The starting design is a minibinder of 67 residues that lays two helices and the long loop between them against a MOSC domain-containing protein from Rhizobium.

Target sequence: MGETVGTIEEIWRYPVCSIGGERLDKASVTVNGIHGDRTHLLVDLDTGEVASPEKTPRWRPALILSSWHNGSEVLVSSSTWEKMAIGPDLDAALSDFMGFRCGIRPIGAAPGTDISRTSSLKPRYEIAPLHLLTVKSVSDLASLLPESVIDRQRFRPNLVLATGSSEDGWLARNWASGTVGGTITEKTKRCGMTMVAQPDLPEDPDILRTIVRQRARCIGVYSGVTDEGTLSVGDTFSLL

Starting design: QLSPEERRERLREELERLLEQYLEGYRKARDRDWSEFGDEDDDYSPETFAEEAEETAEAFERPLRRL

This is the structural model for those sequences.
């Protein structure tokens, strides 16, 4: 039998890999993770380059954009346009905003009629179905960095879990929450995205440095999905 | 409901704030004692930070000019 270790405090979805996401009260979960999560990329439409705001500064203004999923399609918004679906109008809005020709395209899109490259569109790294983070591990990191702004959103989690202990001991464990079940598959190694500036979050190289030195480069965990279903904020979270 | 001009001004403010968040981080990194950090840690170096700060400021100038 499982033992309840806490509750789901927040659920997040990031439809476009390098763009801000959306908070959800409830989410549909399949074997691929939260429906609509990390299904699209921001790309340079002339070269096929995938956005990398942690490595390539020209992409950094995109960090003020938001992405959304309305149940059927991905939408992008900024302060100057309401949620807009993928298409020529969004391409124009993004390109005007970024100052070079770019757009949002689904992962796996064929090489293209509108992207100058020869292979299908791929993320820069493998995407795990679910990204889990405990409030405890965030607060522990903040304790190591009292002069830093440590916010859970630096880590782009799908589930933020209010638990008494951190996810550090969860590798290979099975879990259940409501009708959903999963298996913790690896600790999440962190990169420059943890230190780049975002709205209200200063760029802070001490964050990644501390994670590397004090936590063996890991905070948060990846999970596969073994039992599909629905997750809601407030659901109990149990290790089996 | 914001007018188009008000929406542009909000976007300008958001871009300026994000740029300042980056520049604040650069200033902290530049003033830090790097003797306790290794080059092999897959992190920024002082030289990398300076180059990226300049490129980032330039990247923000383009969308700001278009507003």
């Amino acid at each position: 039998m499982g033992e309840t270790v806490g509750t789901i405090e927040e659920i997040w979805r990031y439809p476009v890999c390098s763009i801000g996401g959306e908070r959800l009260d409830k989410a549909s979960v399949t074997v691929n993770g939260i429906h609509g999560d990390r299904t699209h990329l921001l790309v340079d439409l002339d070269t096929g380059e995938v956005a990398s705001p942690e490595k390539t500064p020209r992409w950094r203004p995109a960090l003020i954009l938001s992405s959304w999923h309305n149940g059927s399609e991905v939408l992008v918004s900024s302060s100057t346009w309401e949620k807009m679906a993928i298409g020529p109008d969004l391409d124009a809005a993004l390109s005007d905003f970024m100052g070079f020709r770019c757009g949002i395209r689904p992962i796996g899109a064929a090489p293209g009629t509108d992207i100058s490259r020869t292979s299908s569109l791929k993320p820069r790294y493998e995407i795990a179905p679910l990204h889990l983070l405990t409030v405890k591990s965030v607060s522990d990191l903040a304790s190591l960095l009292p002069e830093s702004v440590i916010d859970r959103q630096r880590f782009r989690p799908n589930l933020v879990l209010a638990t008494g202990s951190s996810e550090d001991g969860w590798l290979a464990r099975n879990w259940a929450s409501g009708t959903v079940g999963g298996t913790i598959t690896e600790k999440t190694k962190r990169c420059g995205m943890t230190m780049v500036a975002q709205p209200d979050l200063p760029e802070d190289p001490d964050i990644l440095r501390t994670i590397v030195r004090q936590r063996a480069r890991c905070i948060g965990v990846y999970s596969g999905v073994t039992d599909e279903g629905t997750l809601s904020v407030g659901d109990t979270f149990s290790l089996l | 409901q914001l007018s188009p001009e008000e929406r542009r001004e909000r976007l300008r403010e958001e871009l300026e704030r994000l740029l300042e968040q980056y520049l604040e981080g650069y200033r902290k990194a530049r003033d830090r004692d790097w003797s306790e950090f290794g080059d092999e840690d897959d992190d920024y170096s002082p030289e990398t930070f300076a180059e990226e700060a300049e490129e980032t400021a330039e990247a923000f100038e383009r969308p700001l000019r278009r507003l």

Structures and outcomes alike are computed here, so every verdict comes from a prediction rather than an experiment.

On the binder's first helix, Leu11, Leu15 and Leu18 cover a patch that includes the target's Phe97, Ile64 and Ala197, while Tyr22 lies against the target's Arg60, Ala197 and Glu203. The second helix runs along the target's Pro57, Arg58, Arg60 and Pro61. The binder's loop reaches the target helix that carries Pro205, Asp206 and Arg209. Each variant is made from the best design so far, called the baseline, and is compared with it.

The first variant combines p.Glu36Asp with p.Asp43Gln and is predicted to bind better than the starting design. In the binder's loop, Glu36 only grazes the target's Arg213, whereas the shorter Asp36 forms a salt bridge with it. Position 43 makes no lasting contact before or after. Elsewhere, the binder gains contacts with the target's Pro205 and Arg209 and loses some made by its own Leu18 and Gln21. The salt bridge is a plausible cause, but the two mutations cannot be separated. Both enter the baseline.

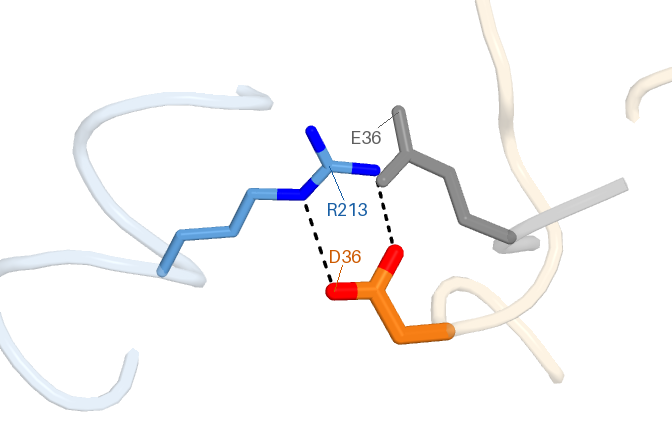
The p.Glu36Asp site, with the old binder laid onto the new pose, the old side chain in gray, the new one in orange and the target's Arg213 in blue. Dashes in these pictures mark polar contacts in a single prediction; the discussion ignores those that don't recur across predictions.

With p.Phe60Val, in the second helix, predicted binding is greatly reduced. The binder's Phe60 rests against the target's Arg60 and Pro61, and with valine there the binder can no longer be placed reliably. An aromatic ring offers a broad face to proline and to the stalk of arginine, which a small branched side chain probably cannot replace.

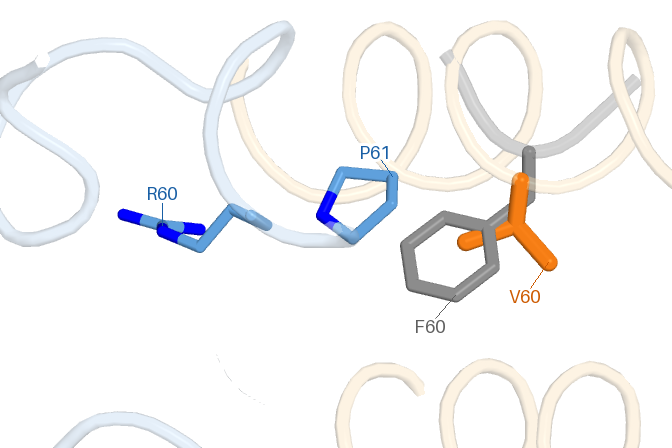
The p.Phe60Val mutation beside the target's Arg60 and Pro61.

Pairing p.Arg7Lys with p.Phe60Leu gives a far poorer predicted binder. In the baseline, Arg7 of the first helix forms a salt bridge with the target's Glu82. The variant has no dependable pose from which to read new contacts. Lysine keeps the charge and leucine stays hydrophobic, so reach or shape may matter, although either mutation could be responsible.

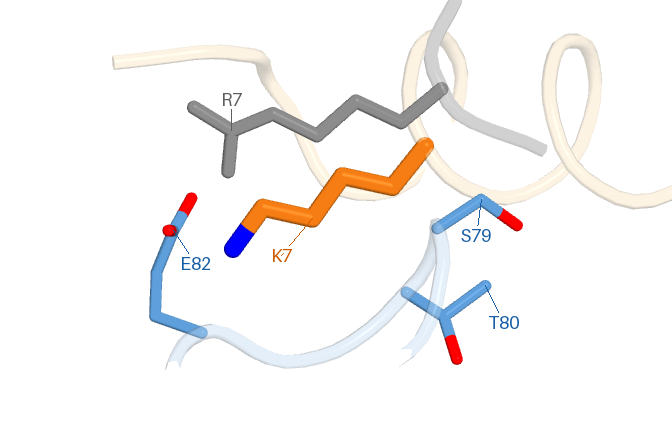
The p.Arg7Lys mutation with the target's Ser79, Thr80 and Glu82.

The loop variant p.Arg32Tyr underperforms in silico. The binder's Arg32 forms a salt bridge with the target's Asp206 and leans on the target's Arg209 despite their shared charge. Tyrosine touches both, but offers Asp206 a neutral hydrogen bond instead. The backbone of the binder's Asp33 also loses its hydrogen bonds to the target's Arg209 and Arg213, suggesting that arginine helps seat this stretch of loop.

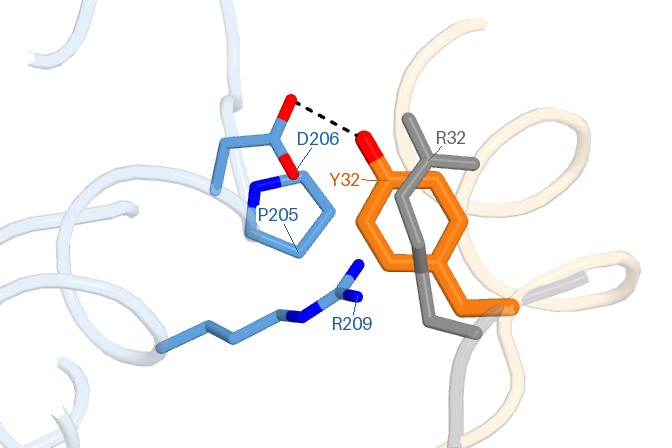
The p.Arg32Tyr mutation among the target's Pro205, Asp206 and Arg209.

A variant carrying p.Asp36Glu and p.Phe60Leu is predicted to bind far more weakly. It alters both the loop's salt bridge partner for the target's Arg213 and the ring over the target's Arg60 and Pro61, and no trustworthy pose emerges. Since the starting design docks with Glu36, suspicion falls mainly on the leucine, though it is not tested alone.

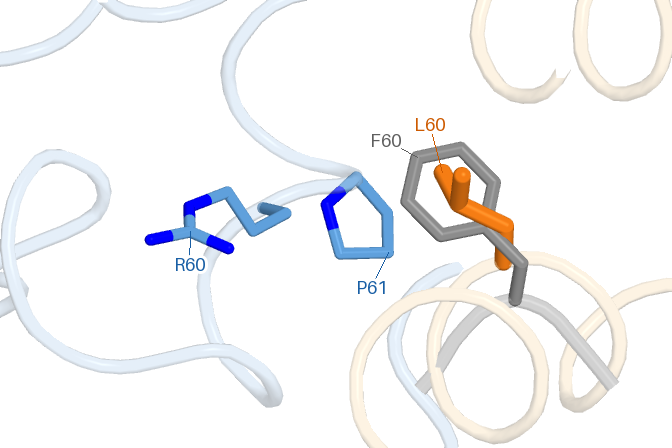
The p.Phe60Leu mutation next to the target's Arg60 and Pro61.

Together, p.Arg7Lys and p.Phe60Ile sharply reduce predicted binding. The binder's Lys7 touches the target's Thr80 but lacks the salt bridge to Glu82, and its Ile60 merely brushes the target's Pro61. Other contacts rearrange, with gains as well as losses. The thin contact of isoleucine fits the idea that an aliphatic side chain cannot cover what the ring covers, but the lost salt bridge may share the blame.

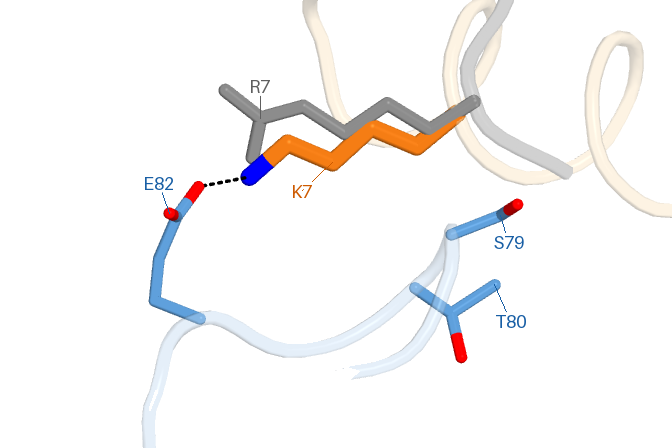
The target's Ser79, Thr80 and Glu82 around the p.Arg7Lys mutation.

The p.Asp36Trp variant is predicted to bind worse. Tryptophan lies against the target's Arg209 and Arg213, replacing aspartate's salt bridge to Arg213. New contacts appear elsewhere, including a salt bridge from the binder's Asp42 to the target's Arg217, while the binder's Lys28 and Arg32 lose packing. This positively charged surface seems better served by a small acid than by a large ring.

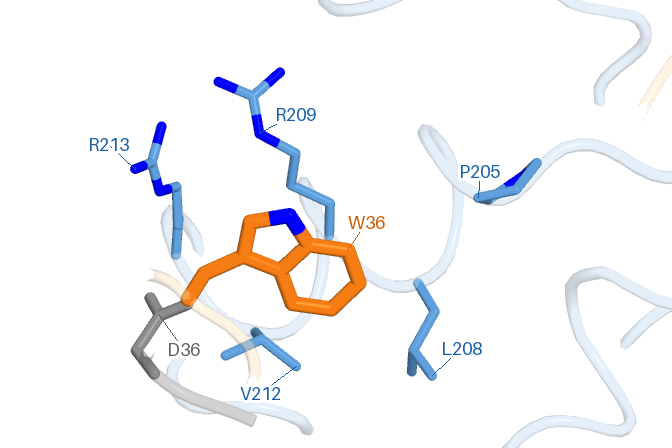
The p.Asp36Trp mutation with the target's Pro205, Leu208, Arg209, Val212 and Arg213.

Combining p.Leu15Tyr and p.Asp36Leu yields a much poorer predicted binder, whose position on the target is uncertain. In the baseline, Leu15 sits against the target's Ile64 and Phe97, a hydrophobic spot where tyrosine may be too large or too polar. Leucine at binder position 36, meanwhile, cannot form a salt bridge with the target's Arg213. Either change could account for the result.

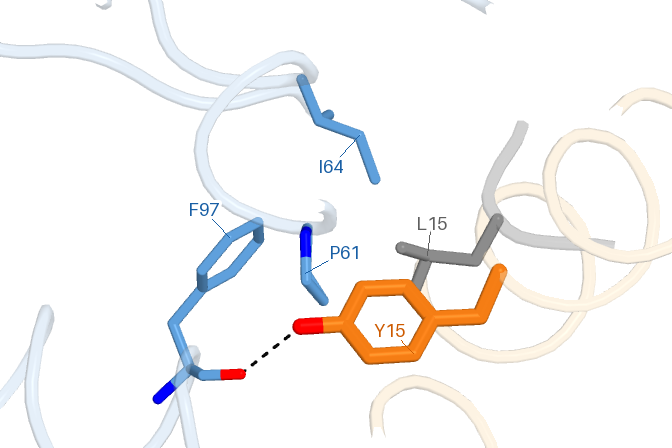
The p.Leu15Tyr mutation near the target's Pro61, Ile64 and Phe97.

With p.Glu55His, predicted binding is essentially unchanged. Both side chains reach from the second helix to rest on the target's Pro57, so this contact apparently does not depend on a negative charge. The baseline keeps Glu55.

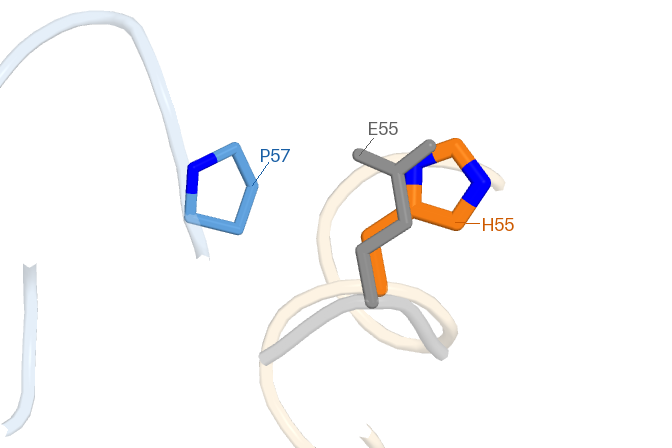
The p.Glu55His mutation beside the target's Pro57.

One helical turn along, p.Ala59Leu is predicted to bind far worse. The binder's Ala59 fits against the target's Arg58 and Pro61, and the leucine variant finds no convincing placement. Where a methyl group already meets the target, a larger side chain probably pushes the helices apart. An alanine at an interface does not always mark spare room.

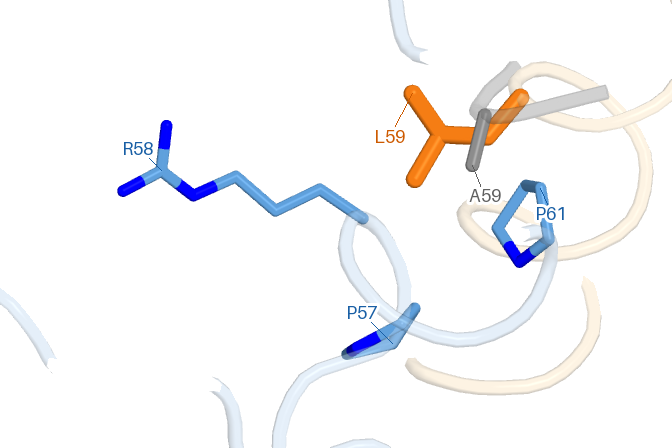
The p.Ala59Leu mutation facing the target's Pro57, Arg58 and Pro61.

In the first helix, p.Gln21Arg underperforms by a wide margin in silico. Glutamine touches the target's Pro202, and arginine keeps that contact while adding Leu201 and a backbone-to-backbone hydrogen bond with Glu203. However, the binder's Tyr22 loses a hydrogen bond, and its Lys28 and Arg32 lose packing against the target's Pro205 and Arg209. These exchanges do not clearly explain so large a drop, but they show that extra contact at the mutated site can mislead.

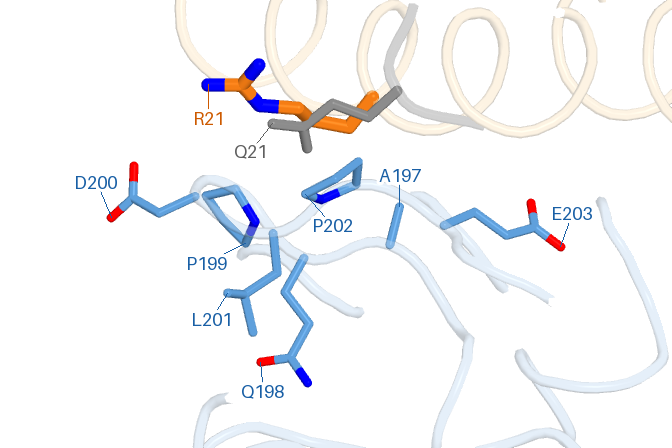
The p.Gln21Arg mutation along the target's loop from Ala197 to Glu203.

The p.Ala29Tyr variant is predicted to bind about as well as the baseline. At the end of the first helix, alanine touches only the target's Pro205, whereas tyrosine also reaches Asp204 and Asp206 and hydrogen bonds to both. The binder's Lys28, Arg32 and Asp33 give up contacts, which may cancel the gain. Ala29 stays.

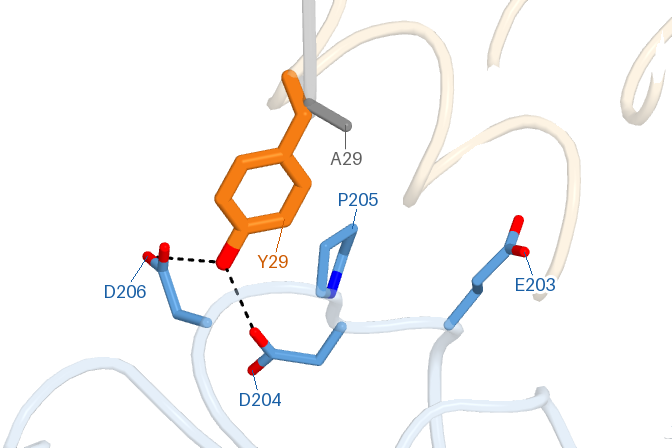
The p.Ala29Tyr mutation by the target's Glu203, Asp204, Pro205 and Asp206, with the old binder laid onto the new pose.

The charge reversal p.Arg32Glu greatly reduces predicted binding. Glutamate gains a salt bridge with the target's Arg209 but brings a negative charge close to the target's Asp206, arginine's former partner. The binder's Lys28 and Asp33 also lose contacts. Taken with the tyrosine variant, this suggests that pairing with Asp206 matters more here than relieving repulsion from Arg209.

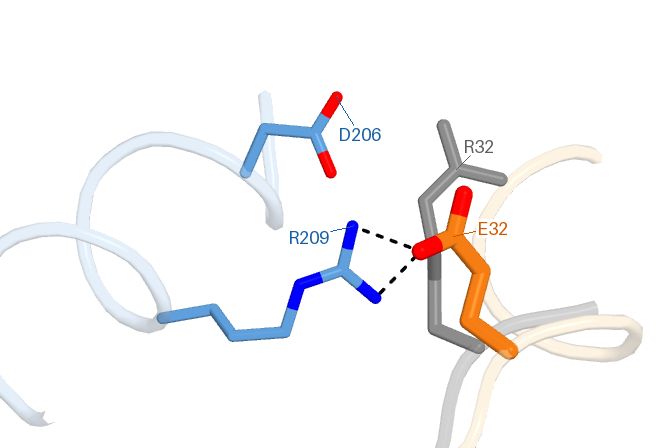
The p.Arg32Glu mutation with the target's Asp206 and Arg209.

In the second helix, p.Glu52Lys leaves predicted binding about the same. In this baseline, Glu52 only skims the target's Lys55, Pro57 and Arg60. Lysine hydrogen bonds to the backbone of the target's Lys55 and rests on Pro57, with no evident net benefit, and the mutation is not kept.

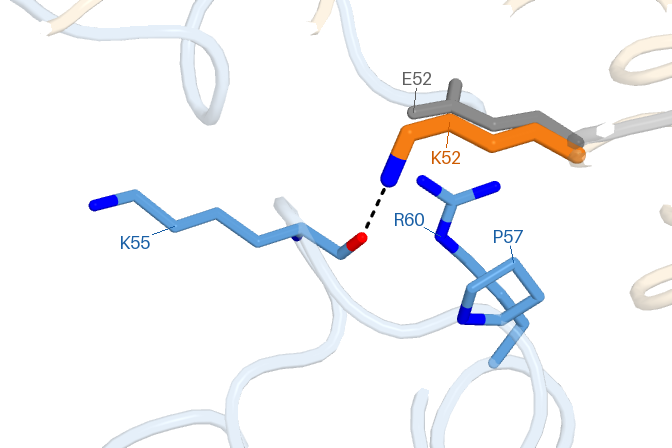
The p.Glu52Lys mutation near the target's Lys55, Pro57 and Arg60.

The p.Tyr26Leu variant outperforms the baseline in silico. From the first helix, Tyr26 hydrogen bonds to the target's Arg60, while leucine makes only glancing contact with the target's Arg60 and Glu203. One turn away, the binder's Tyr22 gains contact with the target's Leu63. The smaller side chain may let that neighbour settle more fully, outweighing the lost hydrogen bond. Leu26 joins the baseline.

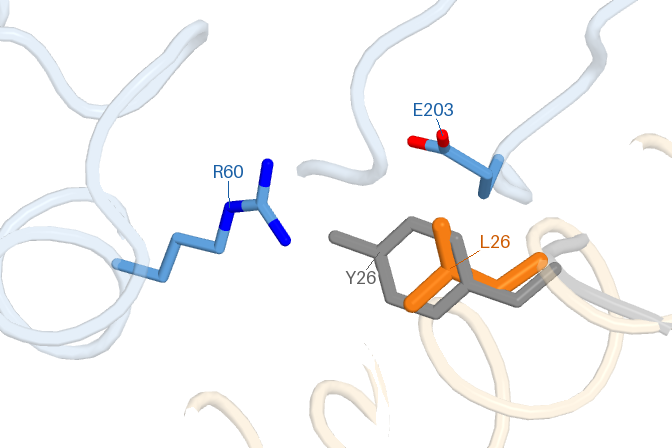
The p.Tyr26Leu mutation beside the target's Arg60 and Glu203.

With p.Tyr22Phe, the design is predicted to bind more tightly. The ring keeps its contacts with the target's Arg60, Leu63, Val196, Ala197 and Glu203, and gives up the hydrogen bond to the backbone of Ala197. The binder's Thr56 also gains packing against the target's Arg60. A hydroxyl must shed water to enter a partly hydrophobic site, and its hydrogen bond here may not repay that cost. Phe22 is carried forward.

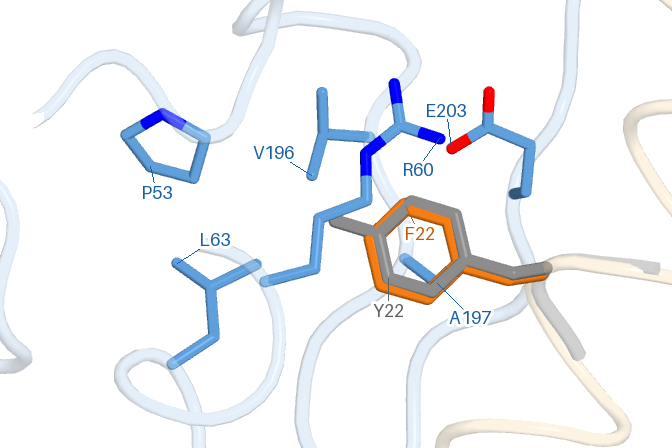
The p.Tyr22Phe mutation among the target's Pro53, Arg60, Leu63, Val196, Ala197 and Glu203.

The p.Glu52Tyr variant is a poorer predicted binder. In the current baseline, Glu52 forms a salt bridge with the target's Arg60. Tyrosine instead touches the target's Pro57 and hydrogen bonds to the backbone of its Lys55, and the binder's Thr56 loses its packing against Arg60. Since an earlier baseline tolerates lysine here, the trouble may lie more in the bulky ring than in the missing charge.

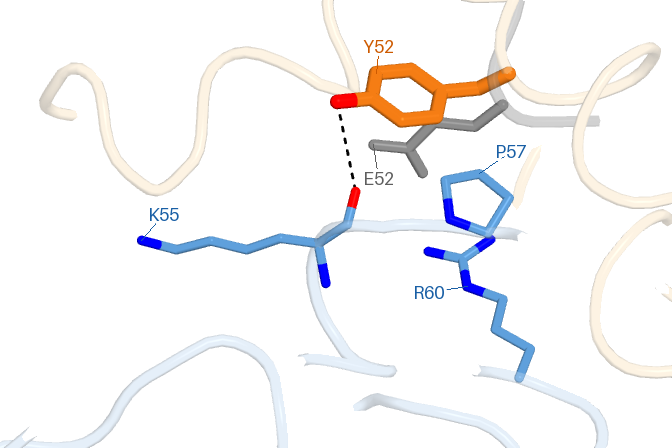
The p.Glu52Tyr mutation with the target's Lys55, Pro57 and Arg60.

Made on this same baseline, p.Glu52Lys leaves predicted binding roughly unchanged. Lysine trades the salt bridge with the target's Arg60 for contact with the target's Lys55 and Pro57, without costing the binder's Thr56 its packing. The salt bridge therefore looks replaceable, which supports shape as the reason for the tyrosine result. Glu52 remains.

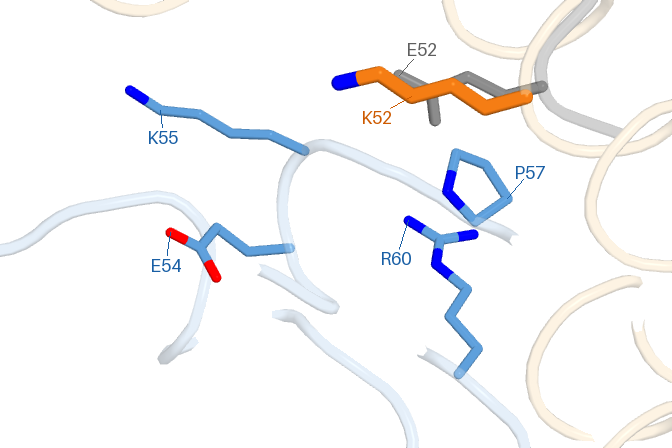
The p.Glu52Lys mutation alongside the target's Glu54, Lys55, Pro57 and Arg60.

The best design overall carries p.Tyr22Phe, p.Tyr26Leu, p.Glu36Asp and p.Asp43Gln. It is predicted to bind far better than the starting design, and its interface is modelled with confidence.

Final design: QLSPEERRERLREELERLLEQFLEGLRKARDRDWSDFGDEDDQYSPETFAEEAEETAEAFERPLRRL

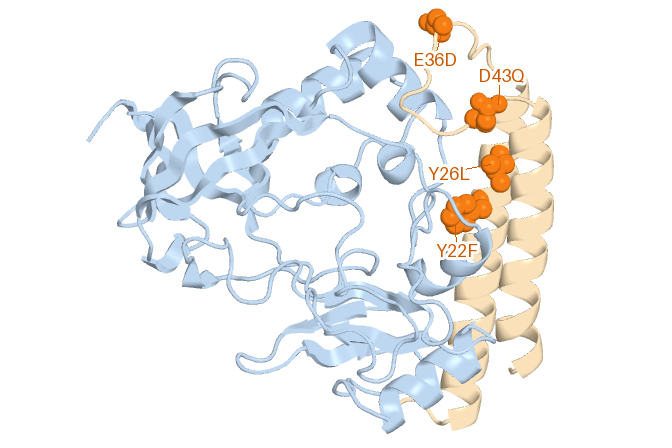
The whole final complex, with the target in pale blue, the binder in pale orange and the side chains that differ from the start as orange spheres.

Against this target, the predictions favor a closely fitted hydrophobic centre. On the binder's second helix, that means a small Ala59 and an aromatic Phe60 against the target's Pro61 and its neighbours. On the first helix, they prefer phenylalanine at position 22 and leucine at 26 to tyrosines, even at the price of hydrogen bonds. The binder's Leu11 and Leu15 cover the target's Ile64 and Phe97, although neither is tested alone. In the loop, the predictions favor matched charges, with Arg32 facing the target's Asp206 and Asp36 facing the target's Arg213, bearing in mind that Asp36 arrives together with Gln43.

The binder tolerates tyrosine at position 29, lysine at 52 and histidine at 55, with no predicted gain. The changes to avoid, by these predictions, are an aliphatic replacement for Phe60, added bulk at 59, arginine at 21, tyrosine or glutamate at 32, tryptophan at 36 and tyrosine at 52.